The target is a DUF3293 domain-containing protein from Limnohabitans: MNHPTADLVQAFSETHYTVHREPPFTLRIGQPCTELMPLMAQHGSACAAFITAWNPWSQTLSAAENQARQHTLKTQLRQRGLPFVYGLGQHPSNGWPGEASVLVLGLDRQAAMALAKAHEQHAFVWAGGDGVAELVWPEWAKLLRPDGGRFVRQF

The starting binder is a 121-residue nanobody: EVQLVESGGGVVQPGGSLRLSCAASGFPFSLSFMYWYRQAAGIERELIASISRKGYAKYVDSVKGRFTISRDNSENTMYLQMNSLRAEDTGLYYCAAMRGDLFDDGGAVYWGQGTLVTVSS

The site includes a target loop running from His20 to Pro24, strands carrying Tyr86, Leu88, Gln90 and Ala100, nearby Trp54, and a helical stretch bearing Gln67, Lys74 and Arg78. The nanobody meets it with its three binding loops (CDR1, CDR2 and CDR3) and part of its framework. Numbering is sequential along each chain, not by an antibody scheme. All structures and effects on binding here are computed predictions, not measurements.

Would the nanobody bind better or worse with asparagine in place of Asp105?

Result: Worse, by prediction. This CDR3 aspartate only grazes target Gln67, yet its neutral counterpart leaves the binder without a reliable pose. The negative charge may complement target Lys74 and Arg78 from a distance.

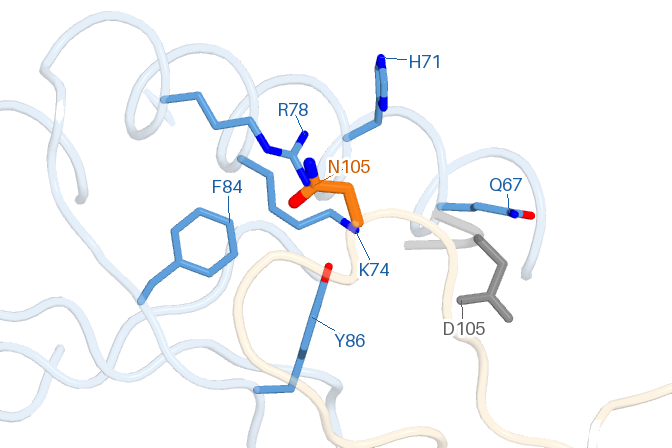
Asparagine (orange) in place of Asp105 (gray), overlaid on the earlier pose, with target residues including Gln67, Lys74 and Arg78 in blue. These views use one predicted model apiece and draw its polar contacts as dashes; the text counts only contacts that most of the models share.

If the starting design acquires histidine in place of Arg53, which way does binding move?

Result: Downward, the prediction says. In CDR2, Arg53 forms a salt bridge with target Glu22 and hydrogen-bonds to the backbone of target His20. The mutant cannot be placed with confidence, perhaps because histidine is shorter and mostly uncharged.

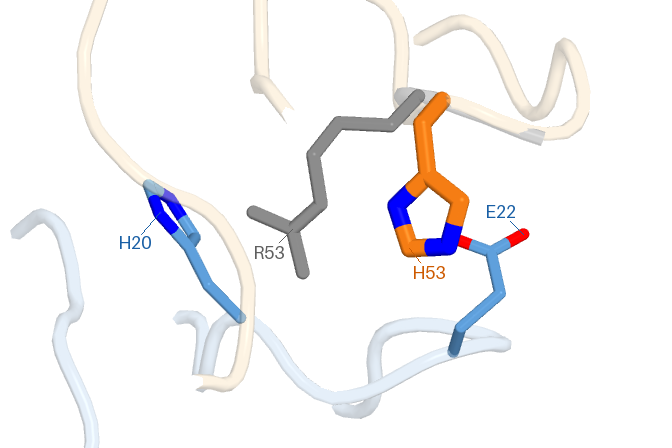
Histidine in place of Arg53, beside target His20 and Glu22.

Where does phenylalanine in place of Tyr35 land relative to the starting design?

Result: Below it, as modelled. Tyr35 in CDR1 rests against target Leu88 and hydrogen-bonds to target His20. Phenylalanine keeps the ring but lacks the hydroxyl, and no convincing complex emerges, suggesting that the hydrogen bond matters.

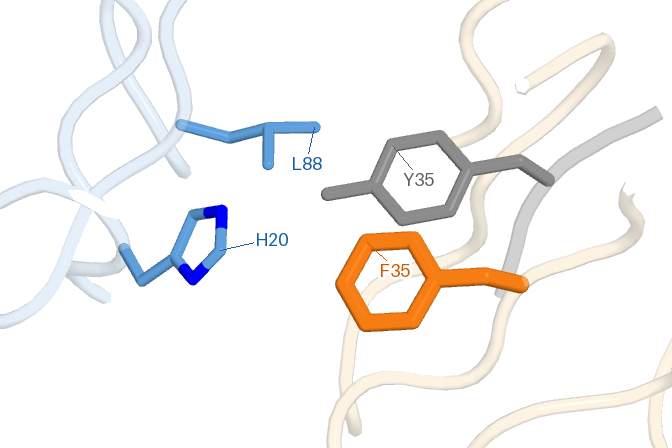
Phenylalanine in place of Tyr35, with target His20 and Leu88.

Up, down or flat: how does methionine in place of Phe33 affect binding?

Result: Down, by computation. This CDR1 ring lies against target His20 and Pro24, whereas the mutant's placement is uncertain. A flexible chain probably matches those two rings less well than a flat aromatic face does.

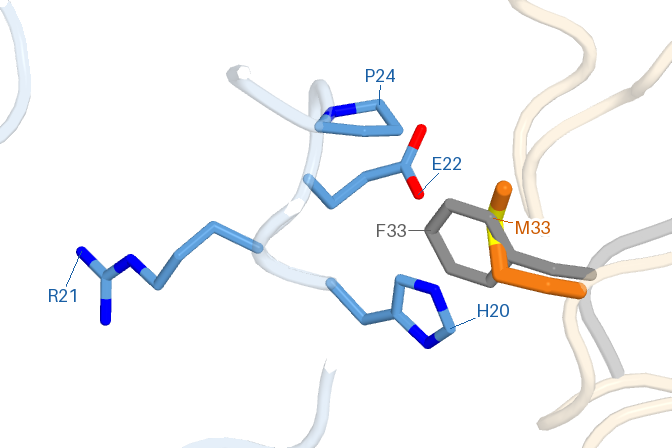
Methionine in place of Phe33, near target His20 and Pro24.

What does asparagine in place of Met98 do to affinity?

Result: It lowers predicted affinity sharply. Met98 reaches from CDR3 to target His20, Gly87, Leu88 and Ala100. Asparagine yields no dependable pose and is likely too short and polar for this largely nonpolar patch.

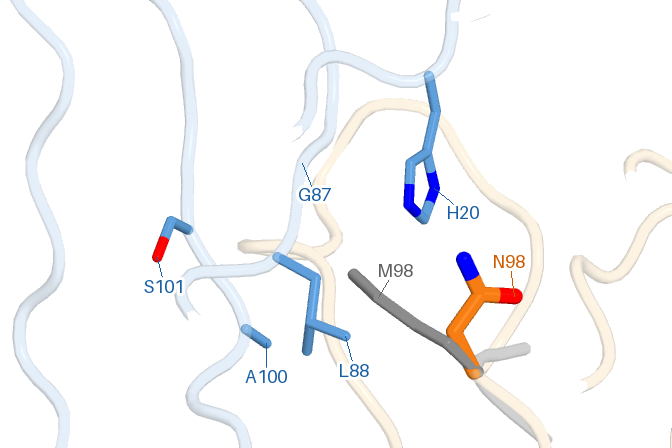
Asparagine in place of Met98, overlaid on the earlier pose, with target His20, Gly87, Leu88 and Ala100.

Is glutamate in place of Leu102 harmful or helpful?

Result: Helpful, according to the prediction. Neither side chain keeps a steady hold on the target, so contacts do not explain the gain. A charged residue may simply suit this CDR3 position better than a greasy one. The mutant becomes the best design so far, and Glu102 is carried forward.

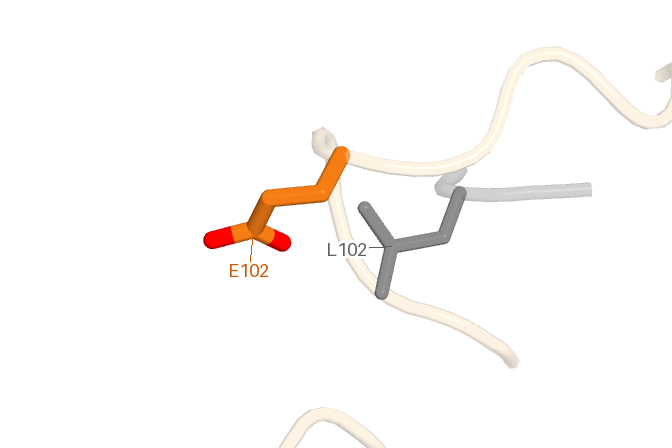
Glutamate in place of Leu102, with no target residue close enough to draw.

Would this new design bind better or worse with glutamate in place of Gly107?

Result: Worse, as computed. The CDR3 glycine skims target Trp54, Gln70, Lys74 and Ala100; with glutamate, the pose shifts and the position only brushes target Tyr86. Binder Glu102 gains a salt bridge to target Arg21, and binder Phe103 meets target Pro83 and Phe84. However, framework Tyr37 and Glu44 lose their contacts with target Gln90 and Gly95, respectively. The original pose may lack room for the side chain.

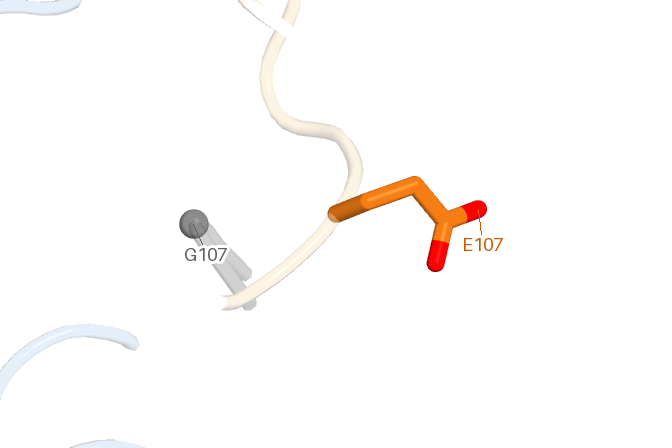
Glutamate in place of Gly107, with the old binder overlaid on the new pose and no target residue near enough to draw.

If the best design so far takes phenylalanine in place of Asp101, which way does binding move?

Result: Steeply downward, by prediction. Asp101 in CDR3 sits at the edge of target Val85 and Tyr86, and the mutant has no trustworthy pose. Such light contact does not explain the drop, though a bulky ring might disturb the loop's shape.

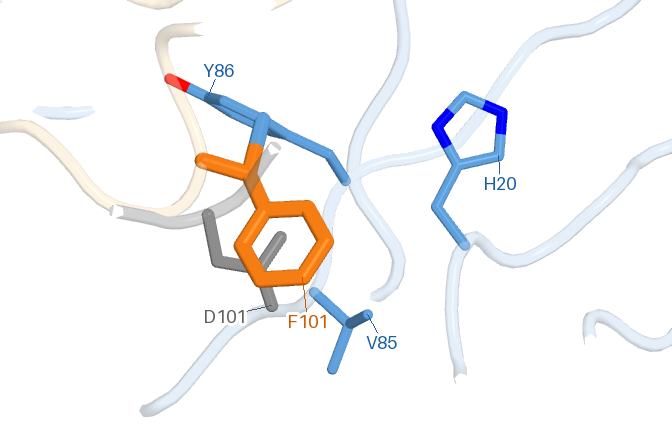
Phenylalanine in place of Asp101, near target His20, Val85 and Tyr86.

Where does tyrosine in place of Phe33 land relative to the best design so far?

Result: Below it, in the prediction. Tyrosine keeps the packing against target His20 and Pro24, and adds hydrogen bonds to target Glu22 and the backbone of target His20 and Arg21. Meanwhile, binder Arg53 loses its bond to the His20 backbone. The new bonds may not repay the cost of stripping water from the hydroxyl.

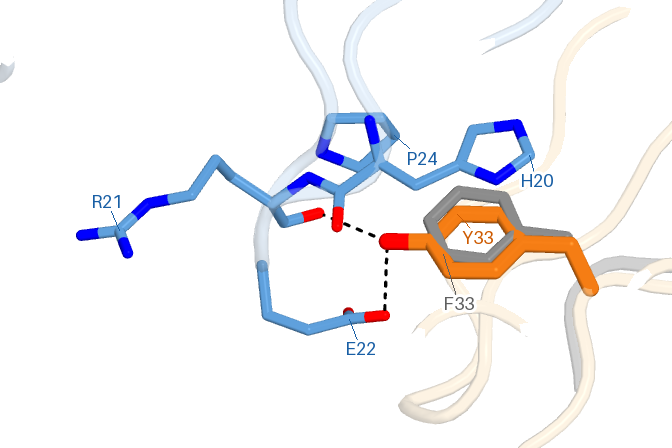
Tyrosine in place of Phe33, with target His20, Arg21, Glu22 and Pro24.

Does binding go up, go down or stay flat with threonine in place of Ser52?

Result: Far down, as modelled. This CDR2 serine hydrogen-bonds to target Glu22 while tucked against target Pro24. Threonine also has a hydroxyl but gives no settled complex, so its extra methyl group probably crowds a tight spot.

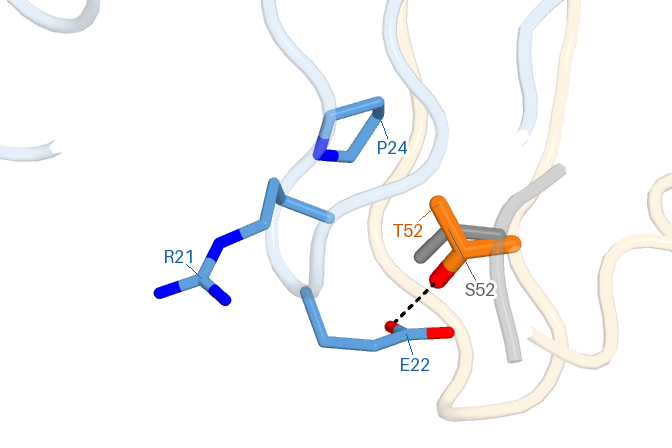
Threonine in place of Ser52, beside target Arg21, Glu22 and Pro24.

What happens to affinity with phenylalanine in place of Val109?

Result: Predicted affinity rises. Valine at this CDR3 position touches target Trp54, while phenylalanine reaches both Trp54 and target Leu88. The larger ring appears to cover more hydrophobic surface. Phe109 joins Glu102 in the best design so far.

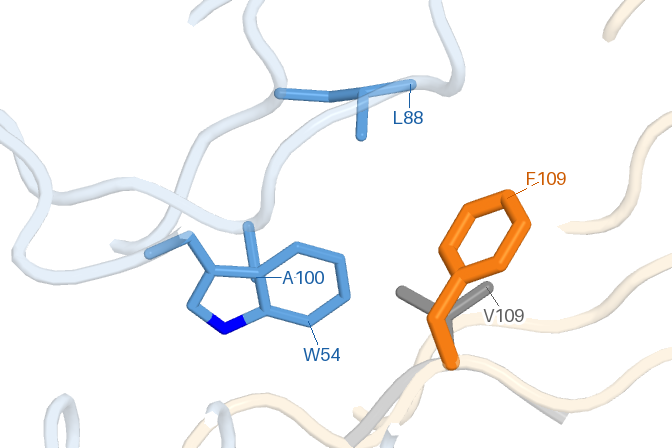
Phenylalanine in place of Val109, with target Trp54, Leu88 and Ala100.

Is leucine in place of Phe33 harmful or helpful?

Result: Very harmful, by computation. Phe33 now lies against target His20, Glu22 and Pro24, and with leucine the binder finds no reliable position. Being hydrophobic seems insufficient here, since a branched chain cannot mimic a flat ring.

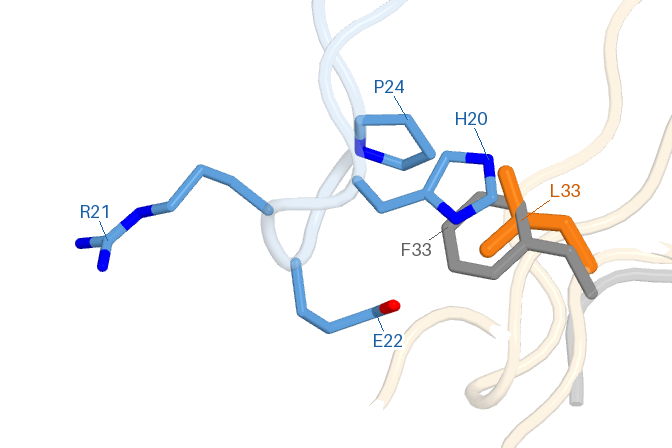
Leucine in place of Phe33, near target His20, Glu22 and Pro24.

Would binding be better or worse with isoleucine in place of Met98?

Result: Much worse, the prediction says. Isoleucine retains methionine's contacts with target His20 and Ala100 but loses target Gly87 and Leu88. Although similar in size, it branches near the backbone and probably lacks the reach.

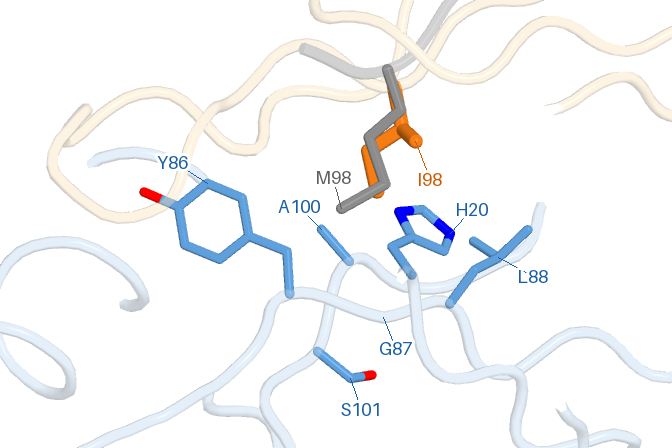
Isoleucine in place of Met98, among target His20, Gly87, Leu88 and Ala100.

If the best design so far acquires leucine in place of Gly100, which way does binding move?

Result: Strongly upward, as modelled. Glycine hardly reaches target Tyr86, whereas leucine nestles against both it and target His20, plausibly filling a gap. Elsewhere in CDR3, Asp101 trades packing on Tyr86 for a hydrogen bond through its own backbone, and Asp104 meets target His71. Binder Arg53 loses its bond to the target His20 backbone. Leu100 is kept alongside Glu102 and Phe109.

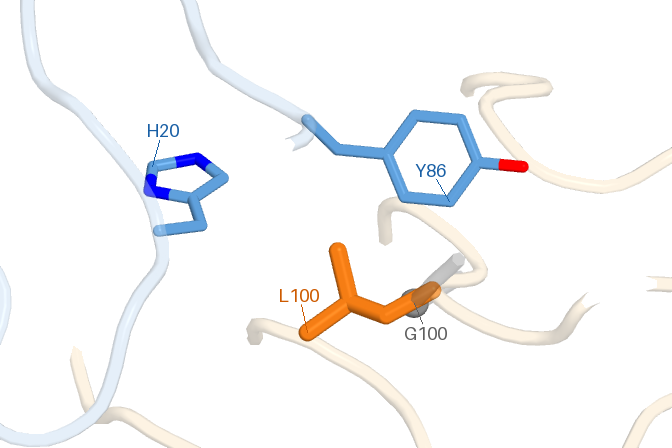
Leucine in place of Gly100, with target His20 and Tyr86.

Where does lysine in place of Arg53 land against this updated design?

Result: On par, by prediction. Both residues lean on target Glu22 and hydrogen-bond to it through their own backbone. Unlike histidine, lysine preserves a long, positively charged side chain, which may be enough. Arg53 stays.

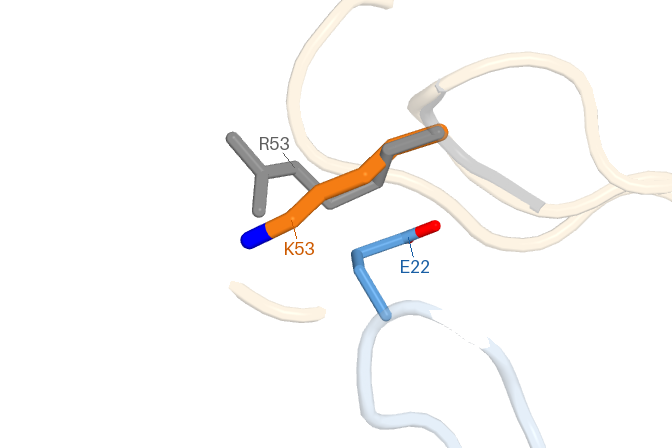
Lysine in place of Arg53, beside target Glu22.

Up, down or flat: what does arginine in place of Lys54 do to binding?

Result: Essentially flat, as computed. Either CDR2 side chain rests against target Glu22 with the same charge, and arginine adds no new contact. Lys54 is retained.

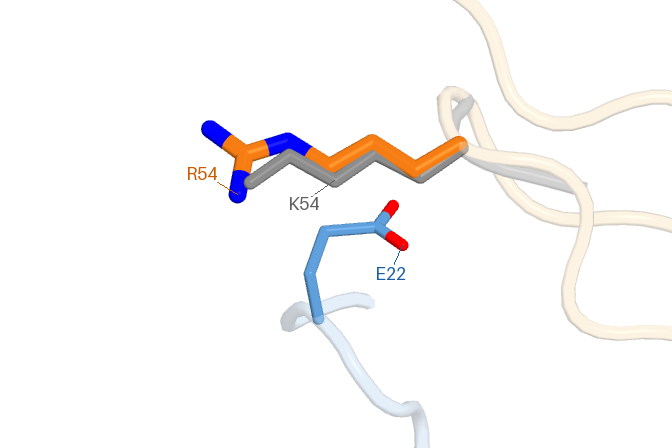
Arginine in place of Lys54, beside target Glu22.

What does tryptophan in place of Tyr56 do to affinity?

Result: It leaves predicted affinity about the same. Both rings cover target Pro23 and Pro24 from CDR2. Prolines pair well with aromatic faces, and the larger one seems to add little. Tyr56 remains.

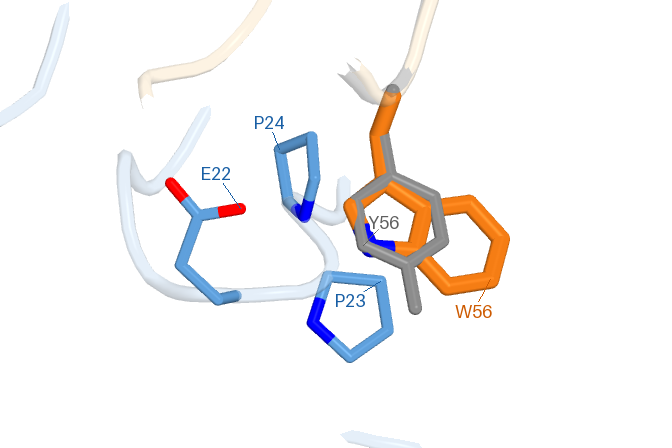
Tryptophan in place of Tyr56, with target Glu22, Pro23 and Pro24.

Is glycine in place of Lys54 harmful or helpful?

Result: Neither, in the prediction. Lysine's packing on target Glu22 gives way to a hydrogen bond from glycine's backbone. Binder Tyr56 gains contact with Glu22, and binder Asp105 and Gly106 hydrogen-bond to target Gln67 and Tyr86, respectively. Against that, binder Arg53 loses its backbone bond to Glu22, and binder Tyr37 stops packing against target Gln90. These changes may cancel out, and the substitution is not kept.

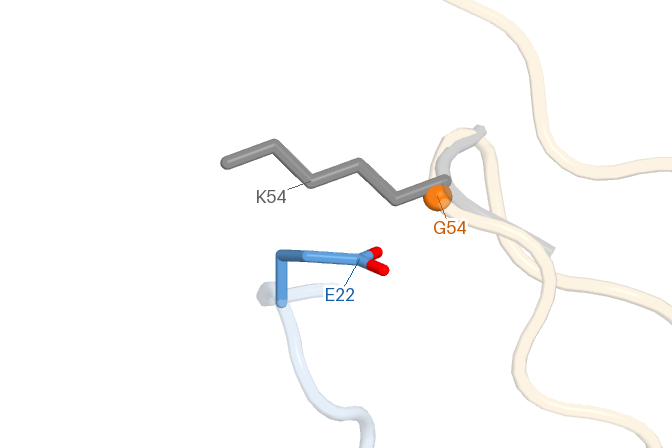
Glycine in place of Lys54, beside target Glu22.

The best design overall carries Leu100, Glu102 and Phe109 and is predicted to bind far better than the start: EVQLVESGGGVVQPGGSLRLSCAASGFPFSLSFMYWYRQAAGIERELIASISRKGYAKYVDSVKGRFTISRDNSENTMYLQMNSLRAEDTGLYYCAAMRLDEFDDGGAFYWGQGTLVTVSS

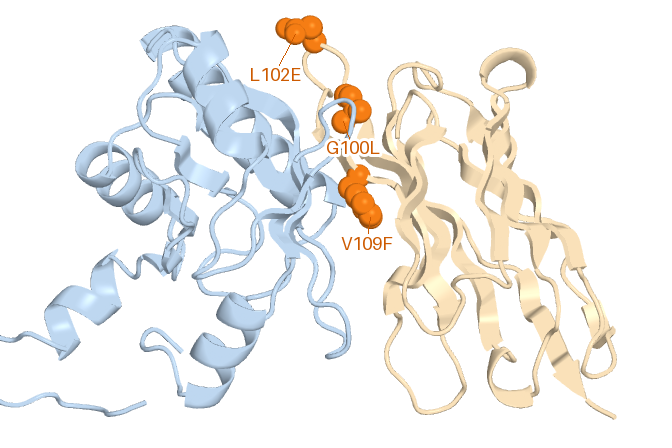
The final complex, with the target pale blue, the binder pale orange and the substituted side chains Leu100, Glu102 and Phe109 as orange spheres.

The predictions favor a binder that covers target His20, Trp54, Tyr86 and Leu88 with well-fitted hydrophobic side chains. In CDR3, that means unbranched methionine at 98, leucine at 100 and phenylalanine at 109. The same loop fares better with glutamate at 102, and with Asp101, Asp105 and Gly107 left alone.

Along the target loop from His20 to Pro24, they favor a plain phenyl ring at binder position 33, a tyrosine hydroxyl at 35, a small serine at 52 and a long, positive side chain at 53. Position 56 accepts tyrosine or tryptophan, and 54 tolerates arginine or even glycine. Framework Tyr37 and Leu47 meet target Gln90 in the modelled complex, though neither is varied here.

The changes to avoid, by these predictions, are shortening or branching at 98, added bulk at 52 or 107, and swapping Phe33 for either an aliphatic chain or tyrosine, despite the extra hydrogen bonds tyrosine offers.